Questions and answers on a nanobody against an MmcQ/YjbR family protein

The target is an MmcQ/YjbR family DNA-binding protein from Dialister, and the binder is a nanobody. The site poses a mixed chemical problem. Aromatic side chains (Trp11, Tyr14, Tyr17, Trp28, Trp81) offer broad greasy surfaces, while Arg12, Lys13, Arg21, Lys26, Lys27 and Lys55 surround them with positive charge. A binder has to satisfy both. Structures and outcomes alike are computed; no experiment has tested them.

Residues are numbered sequentially along each chain, not by an antibody scheme.

Target sequence: MRYGDRPDFPWRKYPGYGVFRNHENKKWYGIIVAIPKNKLDGRKDGAVIEVINVKIPPEKGKKFCGTEGIYPAWHMNKKSWVSLILDDTLPDGQIMEFLDESYRLTQKKKSGSKQDTAPHTWIIPANPYYYDIISAFRKTDVVEWKQAGHIEKGDTVYMYMAAPYSAILYRCEAVEVDIPCRKEDKKRERYCMRIRRNKTYDRSFCPLSEMRKRGVPGVRGLRTITAELKRYLDEAK

Starting binder, the first parent sequence: EVQLVESGGGVVQPGGSLRLSCVASRITYDDNFMAWYRQTPGNQRDWLATILGFGGTDYADSVKGRFTVSRDNAKNTVYLQMNSLRPEDTALYYCRDEPDDYWGQGTLVTVSS

The two are predicted to dock like this:
Amino acid sequence: MRYGDRPDFPWRKYPGYGVFRNHENKKWYGIIVAIPKNKLDGRKDGAVIEVINVKIPPEKGKKFCGTEGIYPAWHMNKKSWVSLILDDTLPDGQIMEFLDESYRLTQKKKSGSKQDTAPHTWIIPANPYYYDIISAFRKTDVVEWKQAGHIEKGDTVYMYMAAPYSAILYRCEAVEVDIPCRKEDKKRERYCMRIRRNKTYDRSFCPLSEMRKRGVPGVRGLRTITAELKRYLDEAK
Amino acid sequence: EVQLVESGGGVVQPGGSLRLSCVASRITYDDNFMAWYRQTPGNQRDWLATILGFGGTDYADSVKGRFTVSRDNAKNTVYLQMNSLRPEDTALYYCRDEPDDYWGQGTLVTVSS
């Protein structure tokens, strides 16, 4: 998902310091700050420049060292953050790749054991006018799908089929994520996933009316599922 | 892996003062954004103050003028000086590394006659 988030400016004394937060969990995925350049590169030029600080996977931190325009972050834990210079040193596309990864990192559970973290459960819409997923799933149980940015490998993905079905028809598992989409214009940097269908529902089982009873009034994009609806879907035979 | 340890809480009379300390361990914090929060029973944690990377500060209106946040990088410590304490300041006080979302265990401040 491209970011509809607007930055907030939590410090009135520093109106240029904009914080980008994941709106669901309020975690920071970016912050624009102004710093003296010599704090970043250790040279003599103390001119104030703008950077954006973004999260990185800690194992990739040393991989970025030595690239002009990317520095260990000031104001942040240097194992988890880098500063990206906001002049023309870095291509805009590269900055956006860093922002996408930083946003994705805010979706992961903090400090929990990997084995203690339960997969998330999502609902995504599918429009049969644009893609005949029903015929695709007759031929194979794994399809490639446009990835919403929150879905991780192992997550459960229910597919809500739009009119004329207006019902959840499939339960799937995300078996591969973060695949660059070859067919798309790079204007919006898109990723794909592979999803495996593991259950097919009769179209009368979970129509929109049953979803509304259980706290899901509609599916216009990626969304989470209520506990009531999940129980209903998990109990079906 | 990162530990934040608050100290300095206690019992004080209205109008009194306390200084809270937050020591970071396992990672040296140079100019990191750090914040203080407090929590009363049954309520969410409330933001009180932030110290920014270059030493700038900002405060919630409820504590502005009474509380001062500061840092001593040589000691890897952030302080909250609390003056003119009121009974409504009774709470569990936390320091927080805001960017990475680490919290300390909290230190209890009780303001009572």

1. Problem: Would you expect phenylalanine in place of Thr50 and isoleucine in place of Thr57, both in CDR2, to destabilise the binder–target complex?
Solution: Yes, the complex is likely destabilised, and the parent sequence stays. In the parent, Thr50 rests against the target's Trp11, and Thr57 only grazes Lys13 and Tyr14. The model finds no trustworthy placement for the design, so its new contacts cannot be read. Phenylalanine is much bulkier than threonine and may be too large beside Trp11, though the two edits are not separated.

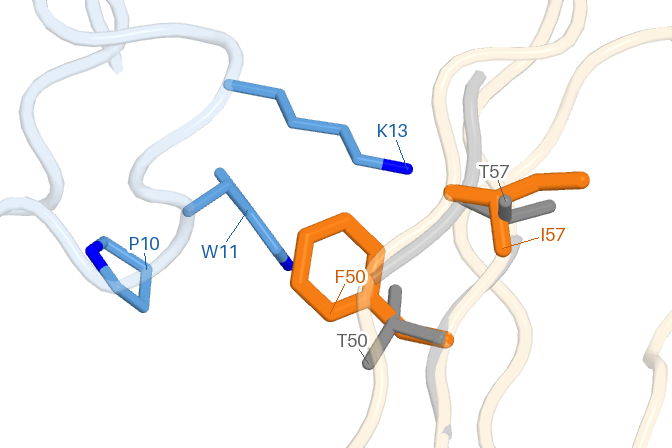
Phenylalanine in place of Thr50 and isoleucine in place of Thr57, near target residues Trp11 and Lys13; old side chains are gray, new ones orange and the target's residues blue. These views use one predicted model apiece and draw its polar contacts as dashes; the description keeps to bonds found in a majority of the models.

2. Problem: If you tried aspartate in place of Thr28 and asparagine in place of Asp31 (both CDR1), with phenylalanine in place of Leu52 (CDR2), what outcome for binding would you anticipate?
Solution: A predicted improvement, so this design becomes the parent sequence. Leu52 packs on Tyr14 and Tyr17; Phe52 covers both and adds Trp11, which the binder's Trp47 also reaches in the shifted pose. There are costs around His75: residue 31 loses its backbone hydrogen bond there, and Phe33 and Phe54 lose contacts. Position 28 has no steady contact before or after. An aromatic ring at 52 probably suits this aromatic surface, but three edits arrive together.

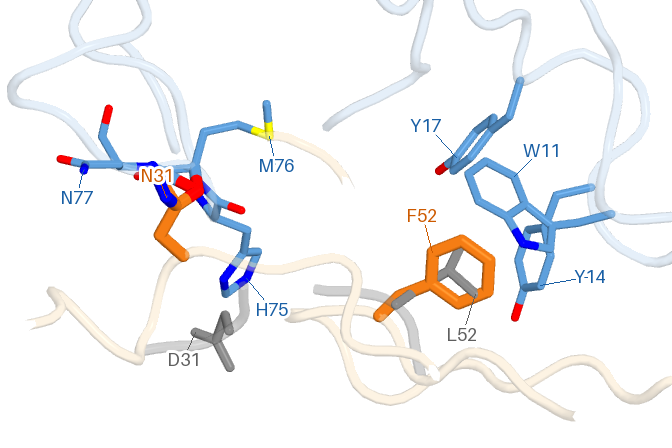
Phenylalanine in place of Leu52 and asparagine in place of Asp31, with target residues Trp11, Tyr14, Tyr17 and His75.

3. Problem: Might the design with tyrosine in place of Phe54 (CDR2) and proline in place of Asp100 (CDR3) be expected to bind the target more poorly?
Solution: Yes, much poorer binding is expected, and the parent sequence is kept. There, Phe54 packs on Tyr14 and Tyr17, while the side chain of Asp100 hydrogen-bonds to Trp81. The design has no dependable modelled pose. Proline's side chain cannot form a hydrogen bond, which may explain part of the fall; the share due to Tyr54 is unknown.

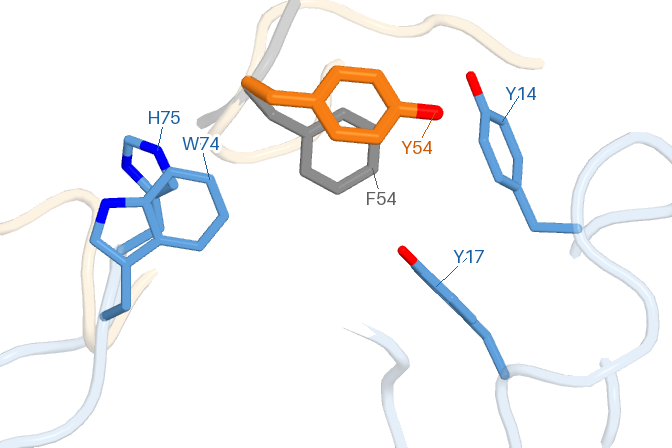
Tyrosine in place of Phe54, near target residues Tyr14, Tyr17, Trp74 and His75.

4. Problem: Would you expect glutamate in place of Asp100 and asparagine in place of Asp101, neighbours in CDR3, to destabilise the complex?
Solution: No, the complex is likely stabilised, and this design is the new parent sequence. Asp100 gives up its hydrogen bond to Trp81, but Glu100 forms salt bridges with Lys27 and Lys55, plus a backbone hydrogen bond to Lys27. Asp101 merely grazes Lys27, whereas the side chain of Asn101 bonds to the backbone of Asn25 and packs on Lys26. Nearby, Pro99 exchanges packing on Trp81 for a backbone hydrogen bond with Trp28. An acid placed between two lysines is a plausible source of the gain.

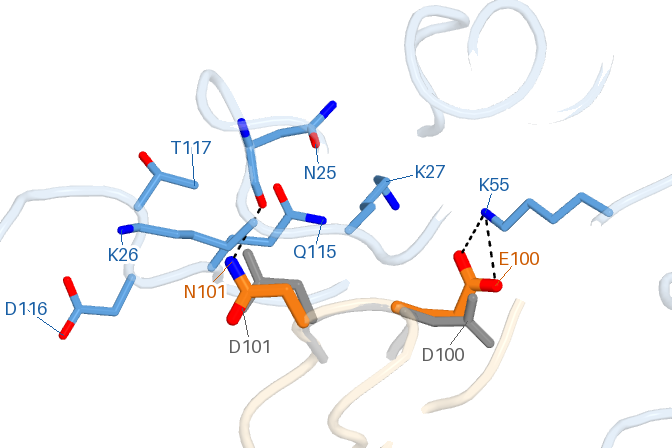
Glutamate in place of Asp100 and asparagine in place of Asp101, with target residues Asn25, Lys26, Lys27 and Lys55.

5. Problem: If you tried glutamate in place of Phe52 (CDR2) and serine in place of Asn101 (CDR3), what outcome for binding would you anticipate?
Solution: A large predicted decline; the parent sequence stands. Phe52 packs on Trp11 and Tyr14, but Glu52 keeps only Tyr14. Ser101 still packs on Lys26 yet loses the bond to the backbone of Asn25. A charged side chain is probably a poor match for the aromatic surface that Phe52 covers, although the serine edit may contribute too.

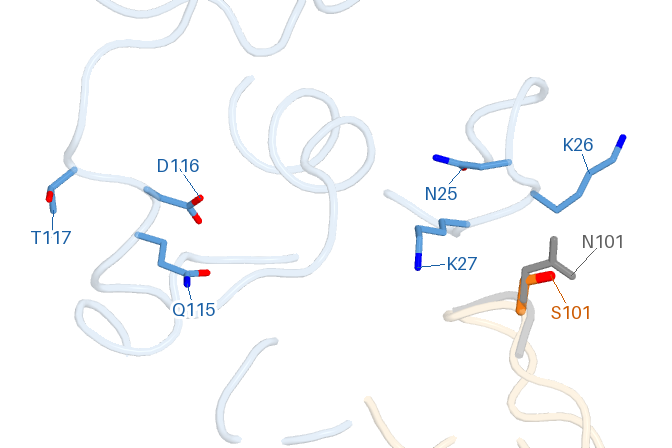
Serine in place of Asn101, near target residues Asn25, Lys26 and Lys27.

6. Problem: Might the design with aspartate in place of Asn31 (CDR1) and aspartate in place of Glu100 (CDR3) be expected to bind more poorly?
Solution: No; predicted binding is about the same, and the parent sequence is retained. Asn31 packs on His75 and shares a backbone hydrogen bond with Met76; Asp31 only brushes Asn77. Asp100 keeps the salt bridge to Lys55 but loses both contacts with Lys27. Keeping a negative charge at 100 may be what limits the damage.

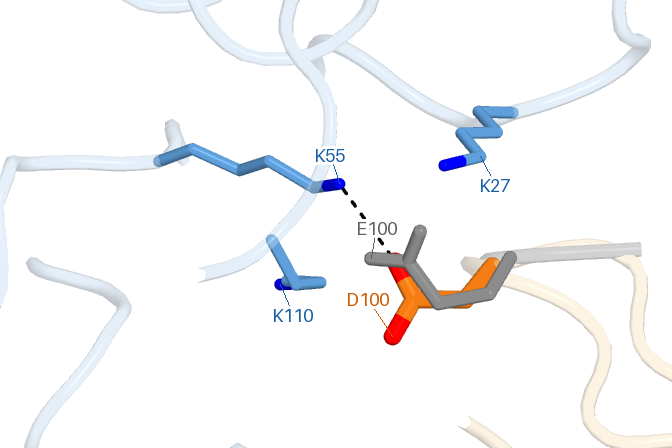
Aspartate in place of Glu100, near target residues Lys27, Lys55 and Lys110.

7. Problem: Would you expect glutamine in place of Thr57 (CDR2) and tyrosine in place of Glu100 (CDR3) to destabilise the complex?
Solution: Yes, strongly so by prediction, and the parent sequence remains. Thr57 makes a backbone hydrogen bond to Lys13, and Glu100 pairs with Lys27 and Lys55. The model cannot place this design reliably. Tyrosine carries no negative charge for those lysines, a likely weakness, but the glutamine edit is not ruled out.

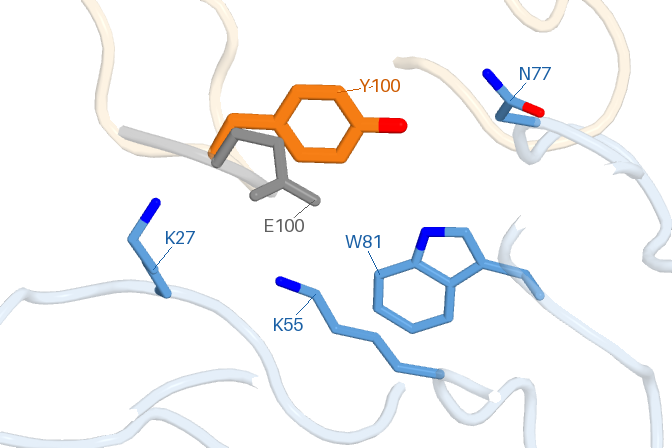
Tyrosine in place of Glu100, near target residues Lys27, Lys55, Asn77 and Trp81.

8. Problem: If you tried serine in place of Asn31 (CDR1) and isoleucine in place of Thr50 (CDR2), what outcome for binding would you anticipate?
Solution: A predicted improvement, and the design becomes the parent sequence. Ser31 has no steady contact, so the links to His75 and Met76 go. Ile50 loses the hydrogen bond to Trp11 but still packs on it. As the pose shifts, Glu98 gains a salt bridge with Arg21, while Phe54 leaves Tyr17. Greasy isoleucine may suit the face of Trp11 better than threonine, though the pair of edits hides which one matters.

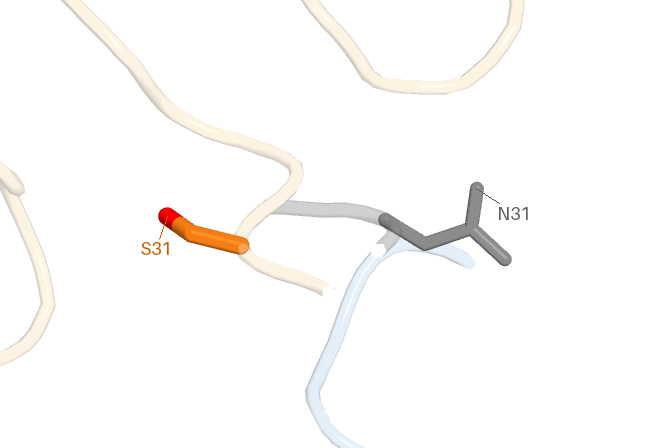
Serine in place of Asn31, with no target residue close enough to be drawn.

9. Problem: Might the design with isoleucine in place of Phe54 (CDR2) and arginine in place of Glu100 (CDR3) be expected to bind more poorly?
Solution: Yes, far poorer binding is expected, and the parent sequence is unchanged. Phe54 packs on Tyr14 and His75, and Glu100 holds Lys27 and Lys55. No credible pose emerges for the design. Arginine would set positive charge against those two lysines, so repulsion is a reasonable suspect; the loss of the ring at 54 is a second possibility.

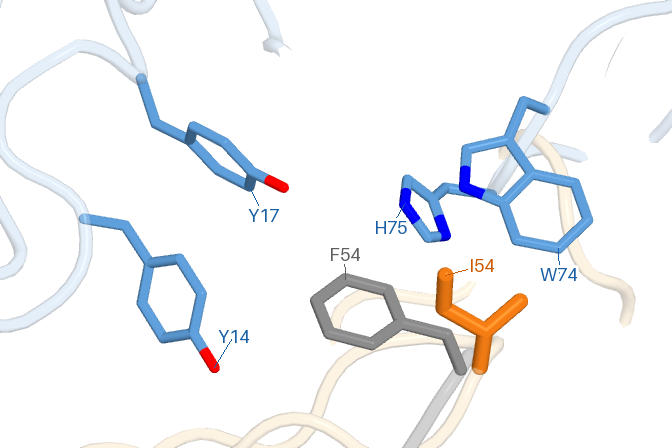
Isoleucine in place of Phe54, near target residues Tyr14, Tyr17, Trp74 and His75.

10. Problem: Would you expect methionine in place of Glu98 and glutamate in place of Asn101, both in CDR3, to destabilise the complex?
Solution: Yes, the complex is likely destabilised by a wide margin; the parent sequence stays. Met98 keeps the backbone hydrogen bond to Trp28 and adds packing on Trp11, but loses the salt bridge with Arg21. Glu101 packs on Lys26 and Lys27 without the bond to the backbone of Asn25, and neighbouring Glu100 loses its hold on Lys27. Extra greasy contact apparently does not repay the lost polar ones.

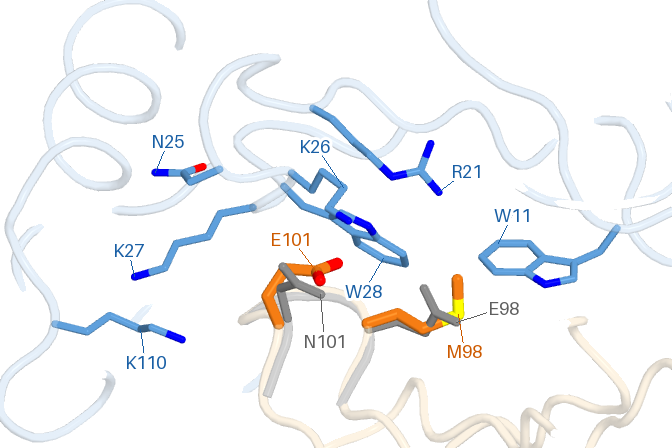
Methionine in place of Glu98 and glutamate in place of Asn101, with target residues Arg21, Asn25, Lys26, Lys27 and Trp28.

11. Problem: If you tried serine in place of Asn32 (CDR1), with arginine in place of Glu98 and asparagine in place of Tyr102 (both CDR3), what outcome for binding would you anticipate?
Solution: A steep predicted decline, leaving the parent sequence in place. In it, the side chain of Asn32 bonds to the backbone of His75, Glu98 pairs with Arg21 and packs on Trp28, and Tyr102 scarcely meets Lys27. The design's own pose is too uncertain to read. Arginine at 98 would face Arg21 with like charge, a probable problem, but three edits are mixed here.

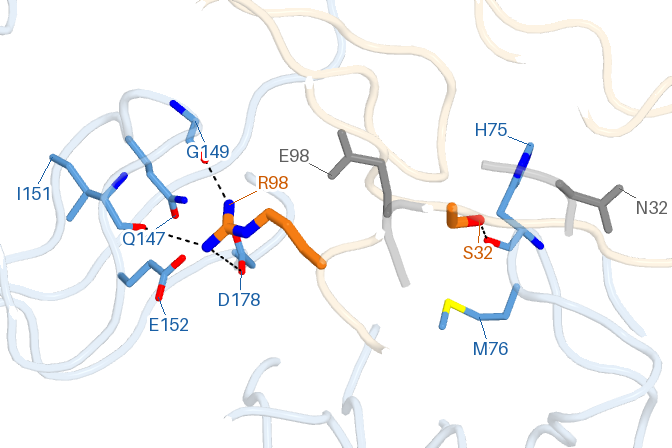
Arginine in place of Glu98 and serine in place of Asn32, with target residues His75, Met76, Glu152 and Asp178 among those drawn.

12. Problem: Might the design with asparagine in place of Asp58 (CDR2) and asparagine in place of Glu98 (CDR3) be expected to bind more poorly?
Solution: Yes, much poorer binding is expected, so the parent sequence holds. Asp58 packs on Trp11 and Lys13, and its side chain bonds to the backbone of Arg12 and Lys13; Asn58 keeps only Trp11. Asn98 still packs on Trp28 but loses the salt bridge to Arg21 and the backbone bond to Trp28. Phe54 regains Tyr17, to little avail. Both edits remove negative charge from a basic neighbourhood, which probably hurts.

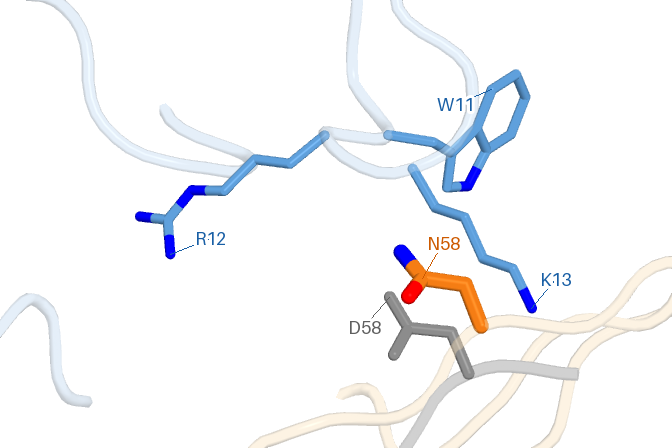
Asparagine in place of Asp58, near target residues Trp11, Arg12 and Lys13.

13. Problem: Would you expect tyrosine in place of Phe54 and methionine in place of Asp58, both in CDR2, to destabilise the complex?
Solution: Yes, severely by prediction, and the parent sequence remains. Tyr54 trades Tyr14 for Trp74 while keeping His75. Met58 packs on Trp11, Tyr14 and Tyr17 but drops the bonds to the backbone of Arg12 and Lys13. Phe52 is displaced from Trp11 and Tyr14 towards His75, and Asp61 switches its salt bridge from Arg12 to Lys13. Methionine's side chain cannot replace aspartate's polar bonds, a likely part of the loss.

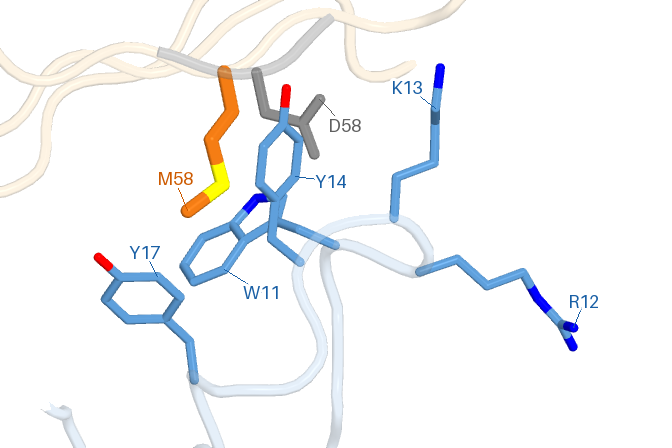
Methionine in place of Asp58, near target residues Trp11, Arg12, Lys13, Tyr14 and Tyr17.

14. Problem: If you tried threonine in place of Ile50 (CDR2) and tyrosine in place of Glu100 (CDR3), what outcome for binding would you anticipate?
Solution: A large predicted decline; the parent sequence is kept. Thr50 packs on Trp11 as Ile50 does, and adds a hydrogen bond to it. Tyr100 hydrogen-bonds to Trp81 but forfeits every contact Glu100 has with Lys27 and Lys55. The lost charge pairing is the likelier cause, since position 50 loses no listed contact.

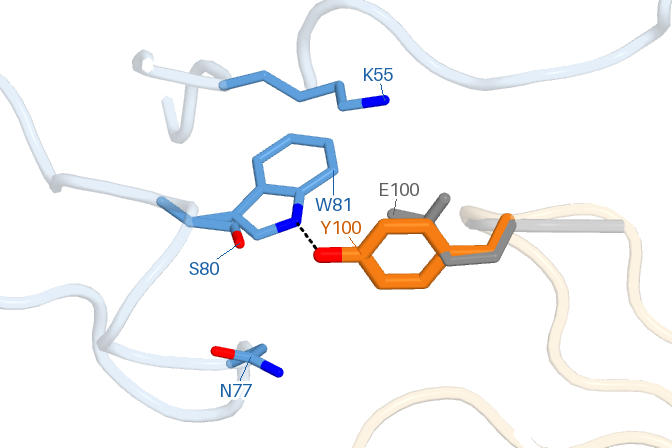
Tyrosine in place of Glu100, near target residues Lys55, Asn77, Ser80 and Trp81.

15. Problem: Might the design with leucine in place of Phe54 (CDR2) and methionine in place of Pro99 (CDR3) be expected to bind more poorly?
Solution: Yes, poorer binding is expected, and the parent sequence stays. Leu54 keeps His75 but swaps Tyr14 for Trp74. Met99 preserves the backbone hydrogen bond with Trp28 and the packing on Trp28 and Met76, and adds Trp81. Glu100 loses its backbone bond to Lys27. Less contact with aromatic Tyr14 may matter, but the contacts do not settle which edit is at fault.

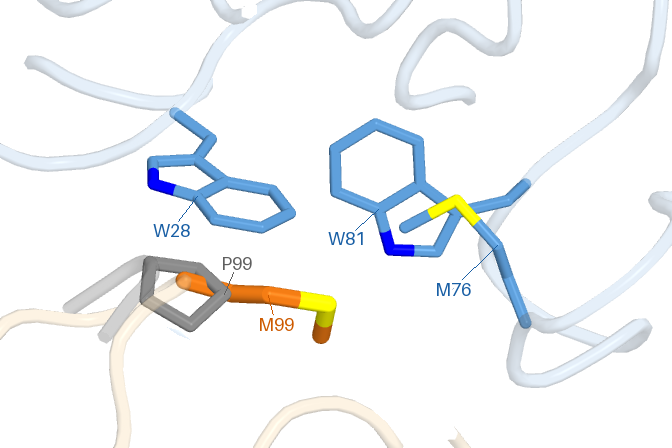
Methionine in place of Pro99, near target residues Trp28, Met76 and Trp81.

16. Problem: Would you expect tyrosine in place of Phe33 (CDR1) and serine in place of Tyr102 (CDR3) to destabilise the complex?
Solution: No, complex stability likely stays about the same, and the parent sequence is not replaced. Tyr33 gives up Trp11 but still packs on Trp28, Ile31, His75 and Met76, perhaps because it retains an aromatic ring. Ser102 has no steady contact, and Tyr102 had very little. Glu100 loses its contacts with Lys27, a cost that the contacts alone do not reconcile with the level result.

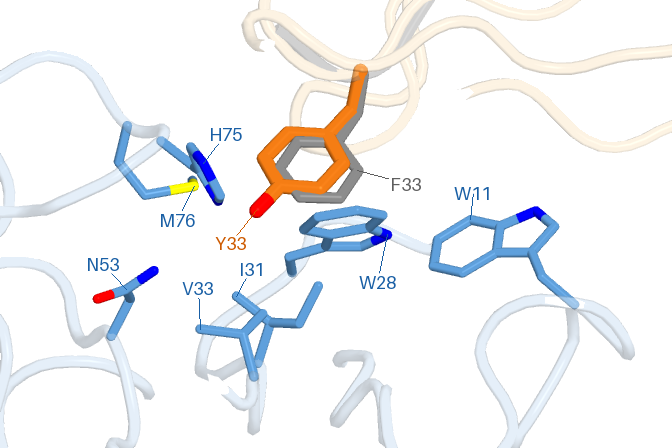
Tyrosine in place of Phe33, near target residues Trp11, Trp28, Ile31, His75 and Met76.

The overall best is therefore the design from problem 8, predicted to bind far better than the starting binder, with moderate confidence in its interface. It carries Asp28, Ser31, Ile50, Phe52, Glu100 and Asn101.

Final binder: EVQLVESGGGVVQPGGSLRLSCVASRIDYDSNFMAWYRQTPGNQRDWLAIIFGFGGTDYADSVKGRFTVSRDNAKNTVYLQMNSLRPEDTALYYCRDEPENYWGQGTLVTVSS

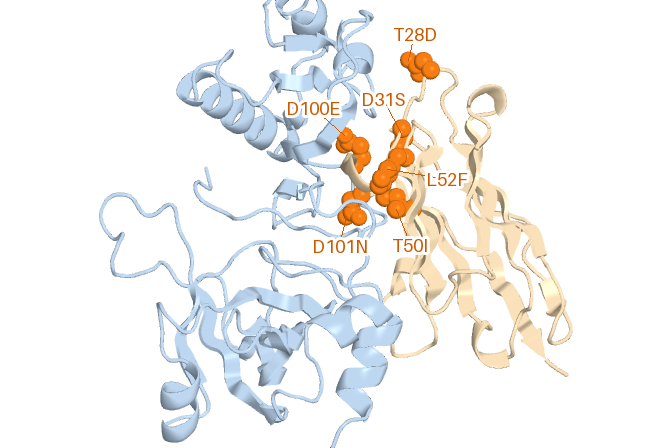
The whole final complex, with the target pale blue, the binder pale orange and the side chains that differ from the start shown as orange spheres.

What does this target want from a binder? The predictions favor aromatic side chains over its aromatic surface: Phe52 on Trp11, Tyr14 and Tyr17, and Phe54 on Tyr14 and His75. Tyrosine, isoleucine and leucine at 54 all appear in losing designs, though never alone. Position 33 seems to accept phenylalanine or tyrosine. Beside Trp11, position 50 favors a modest side chain such as isoleucine, and phenylalanine looks risky.

Around this greasy centre, the predictions favor acids facing the basic residues: Asp58 at Arg12 and Lys13, Glu98 at Arg21, and Glu100 at Lys27 and Lys55. Aspartate at 100 appears tolerable; tyrosine and arginine there are best avoided, as are neutral or positive replacements at 98. Asn101 adds a polar bond to the backbone of Asn25, and both replacements tried there sit in losing designs. Position 31 looks permissive. Because every design combines edits, these remain leanings about positions, not proof of any single edit's effect.